The target was a bacterial SpoVT-AbrB domain-containing protein.

Target sequence: MYNFQKGGTMVKGYKNKGNVYIPVEIAEGLFSNEYAVTIELADGTYISLYANKNLVNDFDGQYFLKVALVKDTEKRVLLPSEAFETSTRWATVSNLKFA

Starting minibinder sequence: QKAAFLFFEFIKSSNGKDEKAKTVFEKLLRLAKRQKEKNGKKPSYESLYRMVARAFRMFLGEIGDEEFLEEIVEEAVEEILEELD

This is the structural model for those sequences.
Amino acid sequence: MYNFQKGGTMVKGYKNKGNVYIPVEIAEGLFSNEYAVTIELADGTYISLYANKNLVNDFDGQYFLKVALVKDTEKRVLLPSEAFETSTRWATVSNLKFA
Amino acid sequence: QKAAFLFFEFIKSSNGKDEKAKTVFEKLLRLAKRQKEKNGKKPSYESLYRMVARAFRMFLGEIGDEEFLEEIVEEAVEEILEELD
């Protein structure tokens, strides 16, 4: 269950009431301020992108990437950069976390 | 190709603490291998191109010759693909 705003307020730009995260695996990035993150999509395939370390949090020993929620009912998110495999910032995932 | 090869060799063979250049290629290869393992197939040429091009552009920053950059990226992608076999 995710809810970062009261009902009827699912409009663009409302991320600051509840940050939206998705689970990721991290690897050492190319620069000291970044990770290479890997995301499992809802269809079970994996994509990767570079992300600034300040967008990645450790919640209960698991890493999560901060994203923007675009379409609640479809779990569609906007990534901080384009994924290598898809050339797009859009992703449909299975799990969201609000914090 | 010749310019891309020389530049790529410069990155790979840099001494002292040019570990960053050598490390960049090794990290890219490691990422590509990880994607192959996760998806059960090699990343596409286009996916690797985007991965490498972004890395080289960020690392090299000041090179304004897009044709040169394109050549070295293509060479690196081809080398990564060979290593994935």

All structures and binding outcomes described here were computed, not measured.

The first mutant swapped K to Y at position 38, in the binder's second helix, and S to D at position 47, in its third. K38 had formed a salt bridge with target E25 and lain against target Y46, while S47 had touched target E85. These swaps were predicted to loosen binding, and no reliable complex emerged. Losing the salt bridge or placing an acid beside E85 could have been responsible.

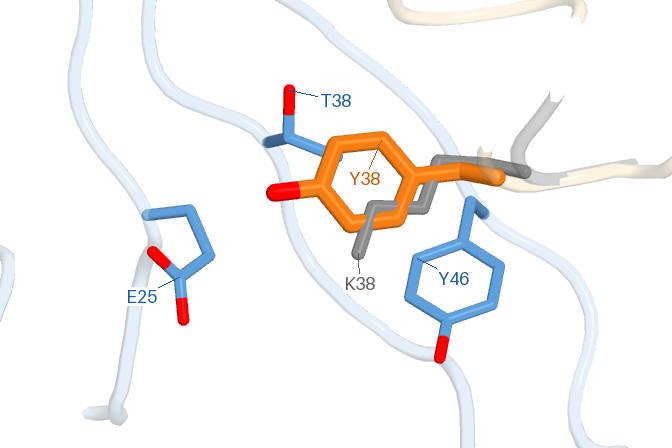
K to Y at position 38 near target E25, T38 and Y46, with the old side chain gray, the new one orange and the target's residues blue. In every panel, a dashed line is a polar contact in that particular model; the text goes by what most predictions agree on, which may be fewer bonds.

The next mutant combined K to E at position 38 with N to A at position 39, where the asparagine had hydrogen-bonded to the backbone of target Y46. It was predicted to bind worse, and its placement was uncertain. Repulsion between the new glutamate and target E25 was a plausible cause.

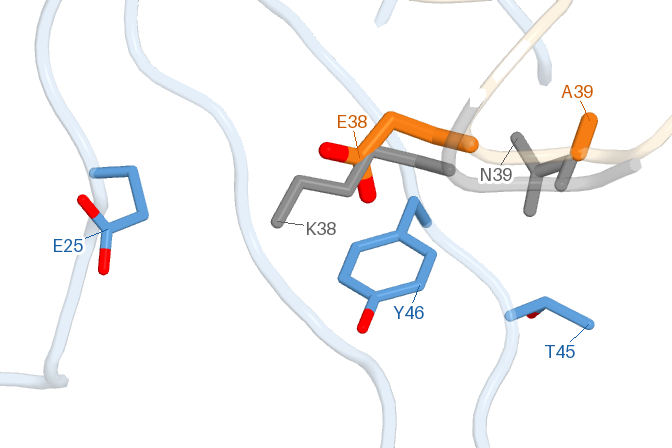
K to E at position 38 and N to A at position 39, near target E25, T45 and Y46.

Q to N at position 35, in the second helix, was paired with S to R at position 47. Both original residues had contacted target E85, the glutamine through a hydrogen bond. Predicted binding was impaired, with no dependable model of the complex. Asparagine may have been too short, or arginine too bulky.

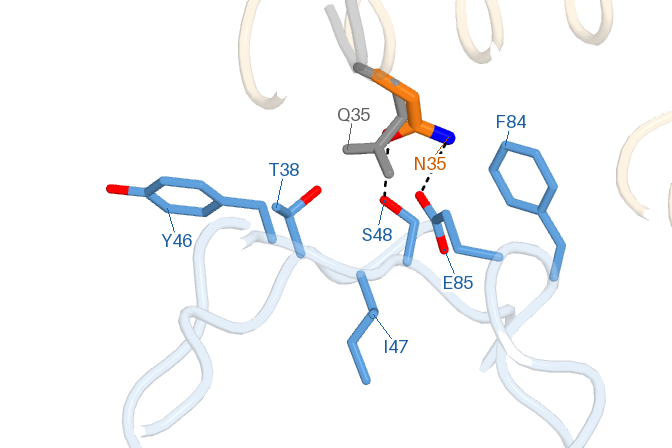
Q to N at position 35, near target Y46, S48 and E85.

L to I at position 31, a second-helix residue resting on target A36, accompanied N to F at position 39, the partner of the target Y46 backbone. Computed affinity decreased, and the binder found no clear position. Isoleucine's early branch or phenylalanine's ring may have fitted poorly.

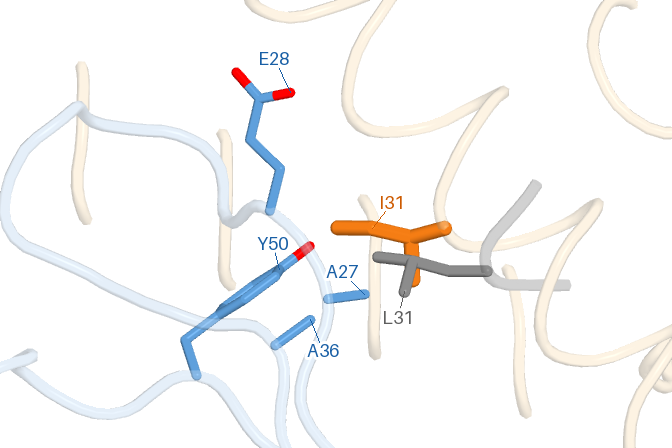
L to I at position 31, near target A27, A36 and Y50.

S to A at position 47 was then tried alone, beside target E85. It yielded predicted binding equivalent to that of the template, the best design so far, which was still the starting sequence. Alanine kept the contact, suggesting that the serine hydroxyl was dispensable. The swap was not adopted at this stage.

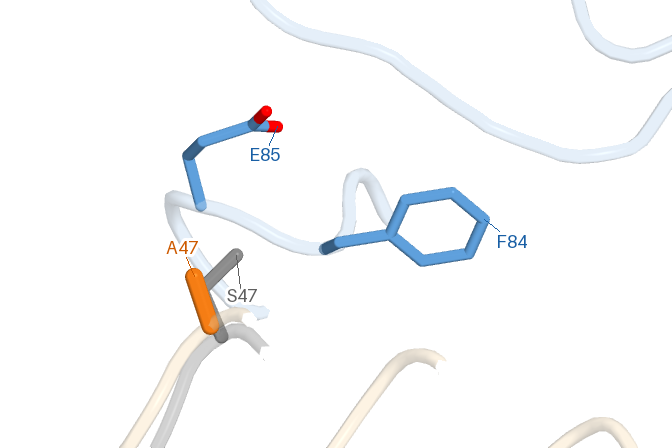
S to A at position 47, near target F84 and E85.

Q to K at position 35 replaced the amide that had hydrogen-bonded to target E85. This mutant was predicted to bind worse and gave no trustworthy complex. Although lysine might have paired with the glutamate, a charge may have been costly so near target Y46 and F84.

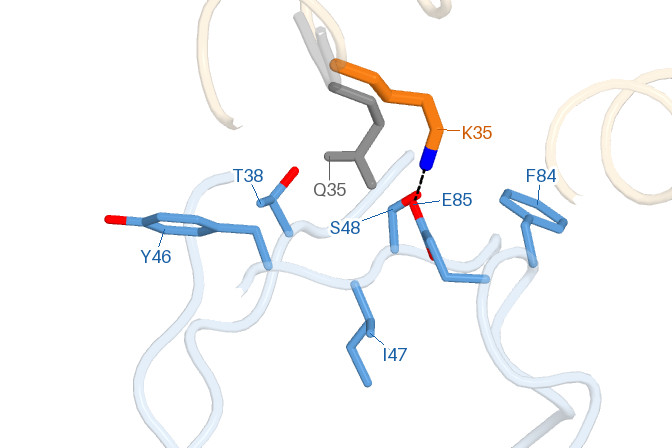
Q to K at position 35, near target Y46, F84 and E85.

In the third helix, R to L at position 50 came with M to K at position 51. Binder R50 had hydrogen-bonded to the backbone of target F84 and touched target S87. M51 had packed against F84 and made a backbone hydrogen bond with target Y50. Predicted binding was impaired, and the docking was uncertain. Leucine could not supply arginine's hydrogen bond, and lysine probably suited the aromatic surface poorly.

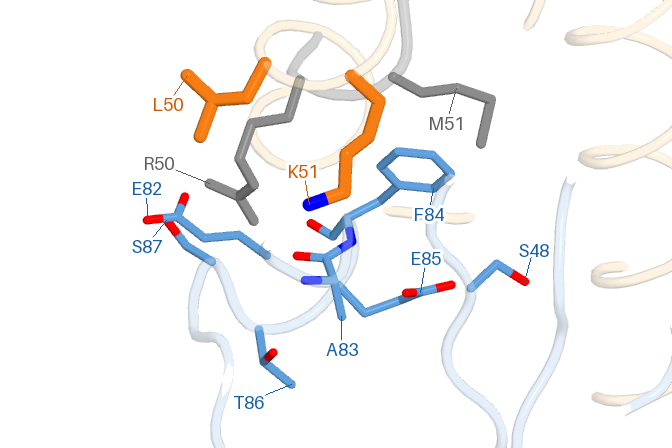
R to L at position 50 and M to K at position 51, laid onto the earlier design's pose near target F84 and S87.

N to M at position 39 removed the amide bonded to the target Y46 backbone. Computed affinity matched the template's, and the template was retained. Methionine lay against target E85 instead, so new packing may have offset the missing bond.

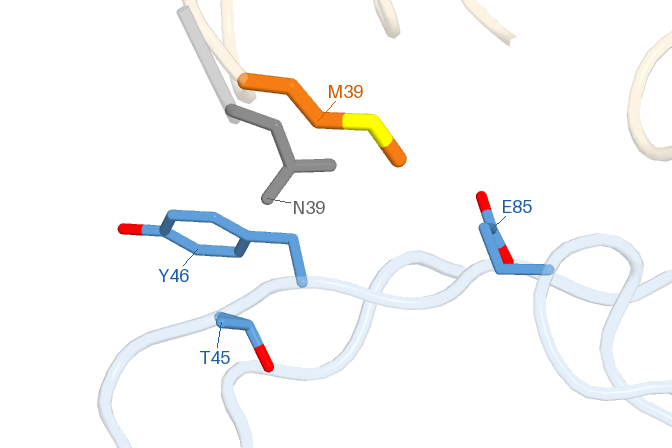
N to M at position 39, near target T45, Y46 and E85.

N to D at position 39 put an acid at that same contact with target Y46. The swap yielded looser predicted binding and no well-defined complex. Because methionine had been tolerated, the likelier problem was negative charge near target E85.

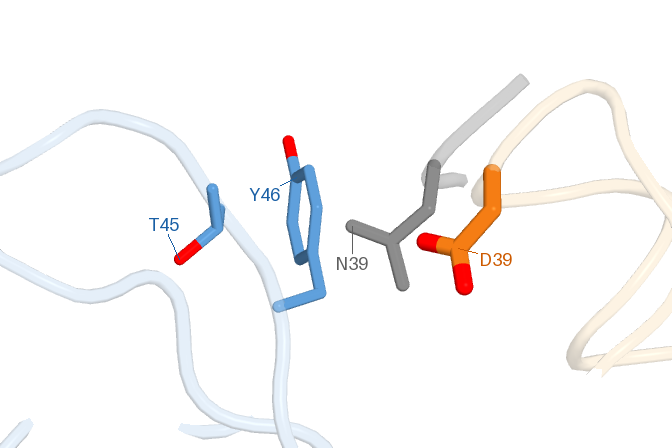
N to D at position 39, near target T45 and Y46.

A to V at position 55 enlarged a third-helix residue that had touched target L30. The mutant was predicted to bind about as well and was not kept. Valine reached target Y50 as well as L30, so there appeared to be room, but little reward for filling it.

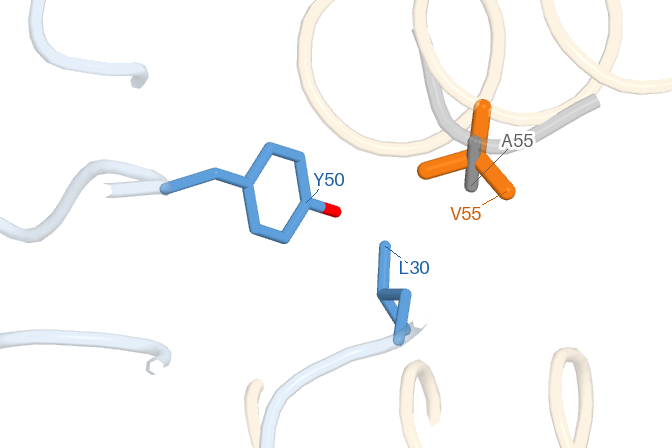
A to V at position 55, near target L30 and Y50.

K to H at position 38 and N to L at position 39 altered the salt bridge to target E25 and the bond to the target Y46 backbone. Predicted binding was essentially unchanged, and the template stood. Histidine hydrogen-bonded to E25 and packed against target T38 and Y46, while leucine only grazed Y46. A neutral hydrogen-bond donor apparently could stand in for lysine.

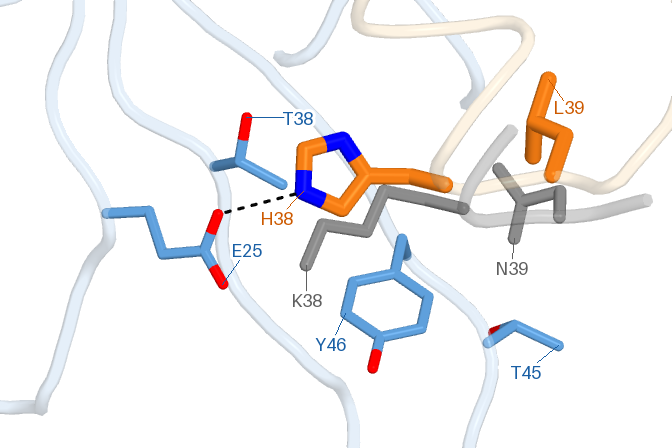
K to H at position 38 and N to L at position 39, near target E25, T38 and Y46.

R to L at position 50 was next paired with R to Y at position 54, a helical turn away. Binder R50 had held the target F84 backbone, whereas R54 had merely brushed target Y50. Computed affinity decreased, with no convincing complex. Both mutants lacking R50 had now fared worse, which suggested, without proving, that it mattered.

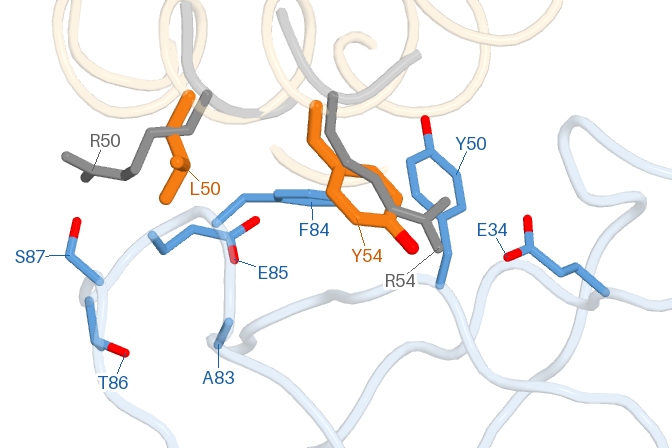
R to L at position 50 and R to Y at position 54, near target Y50, F84 and S87.

R to I at position 34, in the second helix, was combined with R to A at position 54. R34 had formed a salt bridge with target E25, and R54 had scarcely met target Y50. The pair yielded far tighter predicted binding and became the template. Isoleucine only skimmed target A27 and T38, but binder A54, L31 and A55 all packed against target Y50, and binder R57 reached target F31. Removing a long, charged side chain may have let the helices settle around Y50, although neither swap was tested alone.

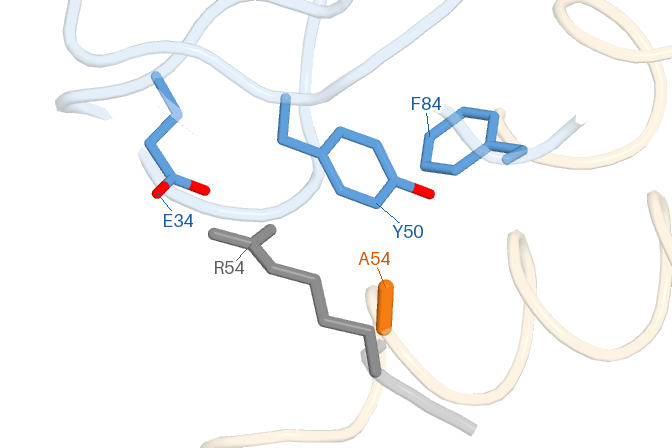
R to A at position 54, near target E34, Y50 and F84.

On this template, N to H at position 39 replaced a residue that both touched target Y46 and bonded to its backbone. The mutant was predicted to bind worse. Histidine kept the bond and added one to target E85, but binder Q35 lost a hydrogen bond to target S48, and binder R57 left target F31 and E34. The local gain may have come at the expense of the wider fit.

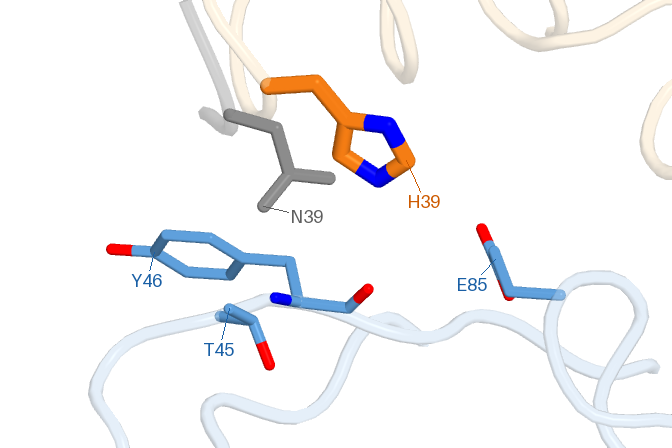
N to H at position 39, near target T45, Y46 and E85.

R to L at position 57 removed a third-helix arginine that had lain on target F31 and formed a salt bridge with target E34. Predicted binding was impaired. Leucine made no lasting contact with the target, probably lacking both the reach and the charge.

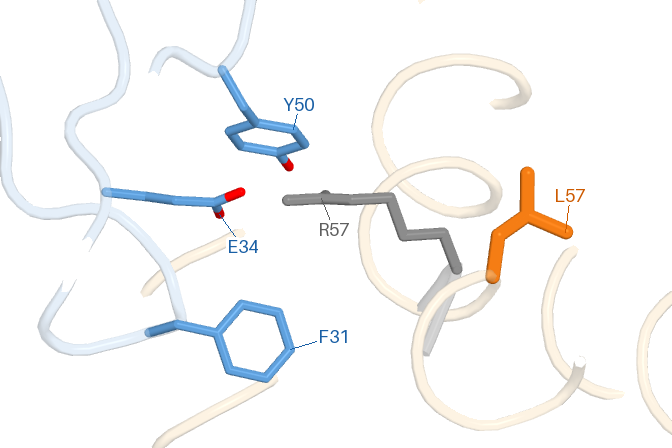
R to L at position 57, near target F31, E34 and Y50.

Q to M at position 35 replaced the hydrogen bond to target S48 with a nonpolar side chain. Computed affinity increased, and this mutant became the template. Methionine packed against target F84, and binder F59 met target F31. Given the earlier results with asparagine and lysine, the site seemed to prefer a flexible hydrophobic residue. Binder R57 lost its contacts here too, so they were evidently not indispensable.

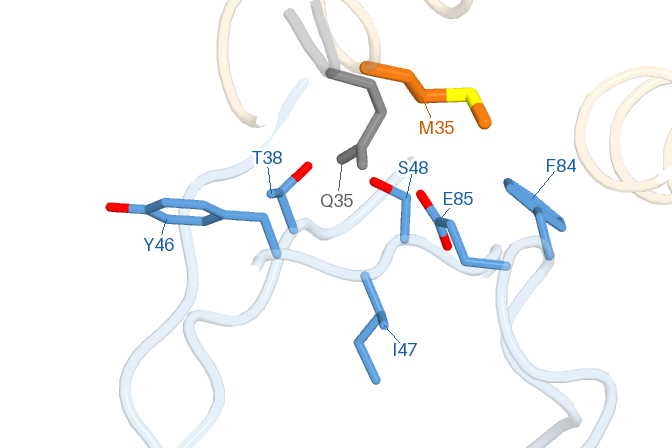
Q to M at position 35, near target Y46, S48 and F84.

S to A at position 47, against target E85, was then joined by A to Y at position 54, against target Y50. The swaps yielded tighter predicted binding, and both entered the template. A47 still touched E85, while Y54 packed against target L30, Y50 and F84 and hydrogen-bonded to target E34. Binder M35 shifted from F84 to target T38 and Y46. Since alanine at 47 had been neutral earlier, the tyrosine probably supplied the gain. Its earlier poor showing may have reflected the accompanying loss of binder R50.

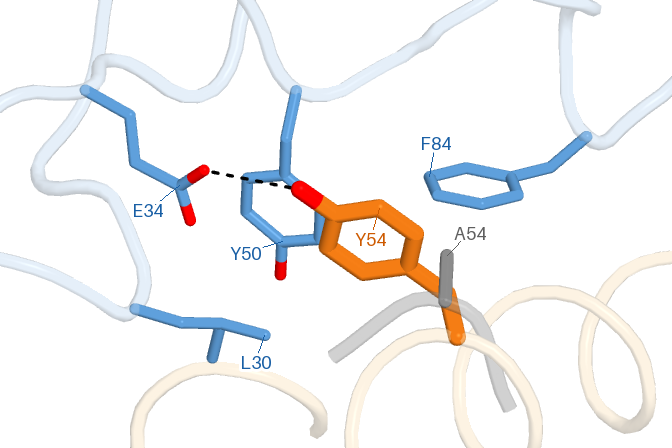
A to Y at position 54, near target L30, E34, Y50 and F84.

I to P at position 34 came with A to V at position 47. The isoleucine had lightly touched target A27 and T38, and the alanine had rested on target E85. This mutant was predicted to bind far worse. Valine touched target F84 and E85, but proline made no steady contact, and binder L31 and M35 lost packing against target A36, T38 and Y46. Proline, which lacks a backbone NH, probably distorted the second helix, though valine may have contributed.

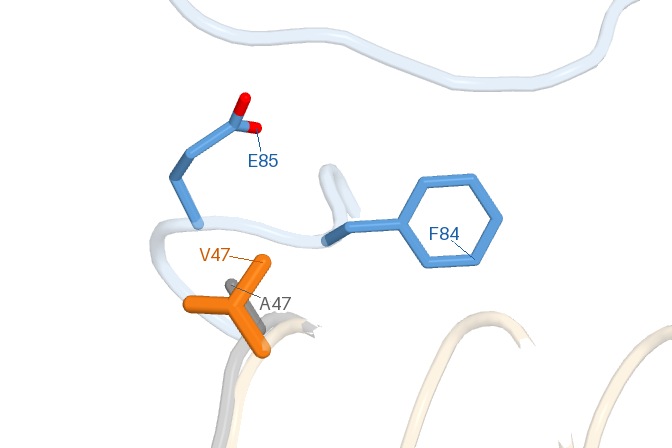
A to V at position 47, near target F84 and E85.

Y to F at position 49 and F to L at position 59 both lay in the third helix. Y49 had made no persistent target contact, and F59 had packed against target F31. Predicted binding was essentially unchanged, so neither swap was kept. F49 likewise stayed clear of the target, and L59 preserved the F31 contact, which apparently needed no aromatic ring.

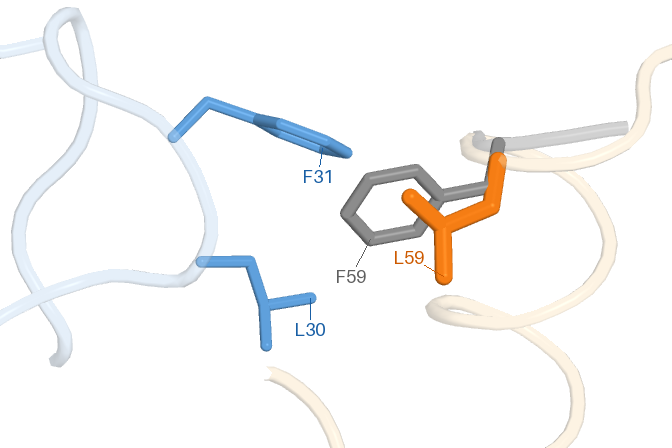
F to L at position 59, near target L30 and F31.

The best design therefore carried R to I at position 34, Q to M at position 35, S to A at position 47 and R to Y at position 54. It was predicted to bind far better than the starting binder, with a confidently modelled interface.

Final sequence: QKAAFLFFEFIKSSNGKDEKAKTVFEKLLRLAKIMKEKNGKKPSYEALYRMVAYAFRMFLGEIGDEEFLEEIVEEAVEEILEELD

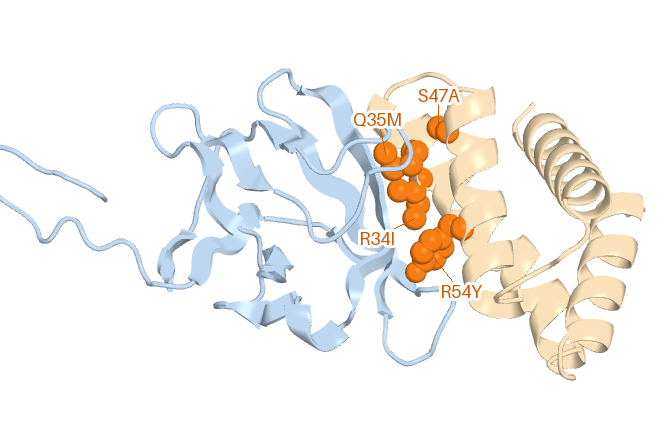
The whole final complex, with the target pale blue, the binder pale orange and side chains that differ from the start as orange spheres.

The predictions favored a hydrophobic center covering target L30, Y50 and F84, supplied by binder L28, L31, M51 and Y54, whose hydroxyl also reached target E34. They favored methionine at binder position 35, along the target strand from Y46 to S48, and a small residue at position 47. Binder M58 and either phenylalanine or leucine at position 59 covered target F31.

Around this center, the models favored keeping binder K27 by target E28, a hydrogen-bond donor at position 38 facing target E25, and binder R50 on the target F84 backbone. Asparagine suited position 39, although methionine and leucine were tolerated on the starting design. The predictions argued against lysine at position 35, leucine at 57, and aspartate or histidine at 39. Less certainly, because those swaps came in pairs, they also disfavored acids at positions 38 and 47, the loss of R50, and proline within the second helix.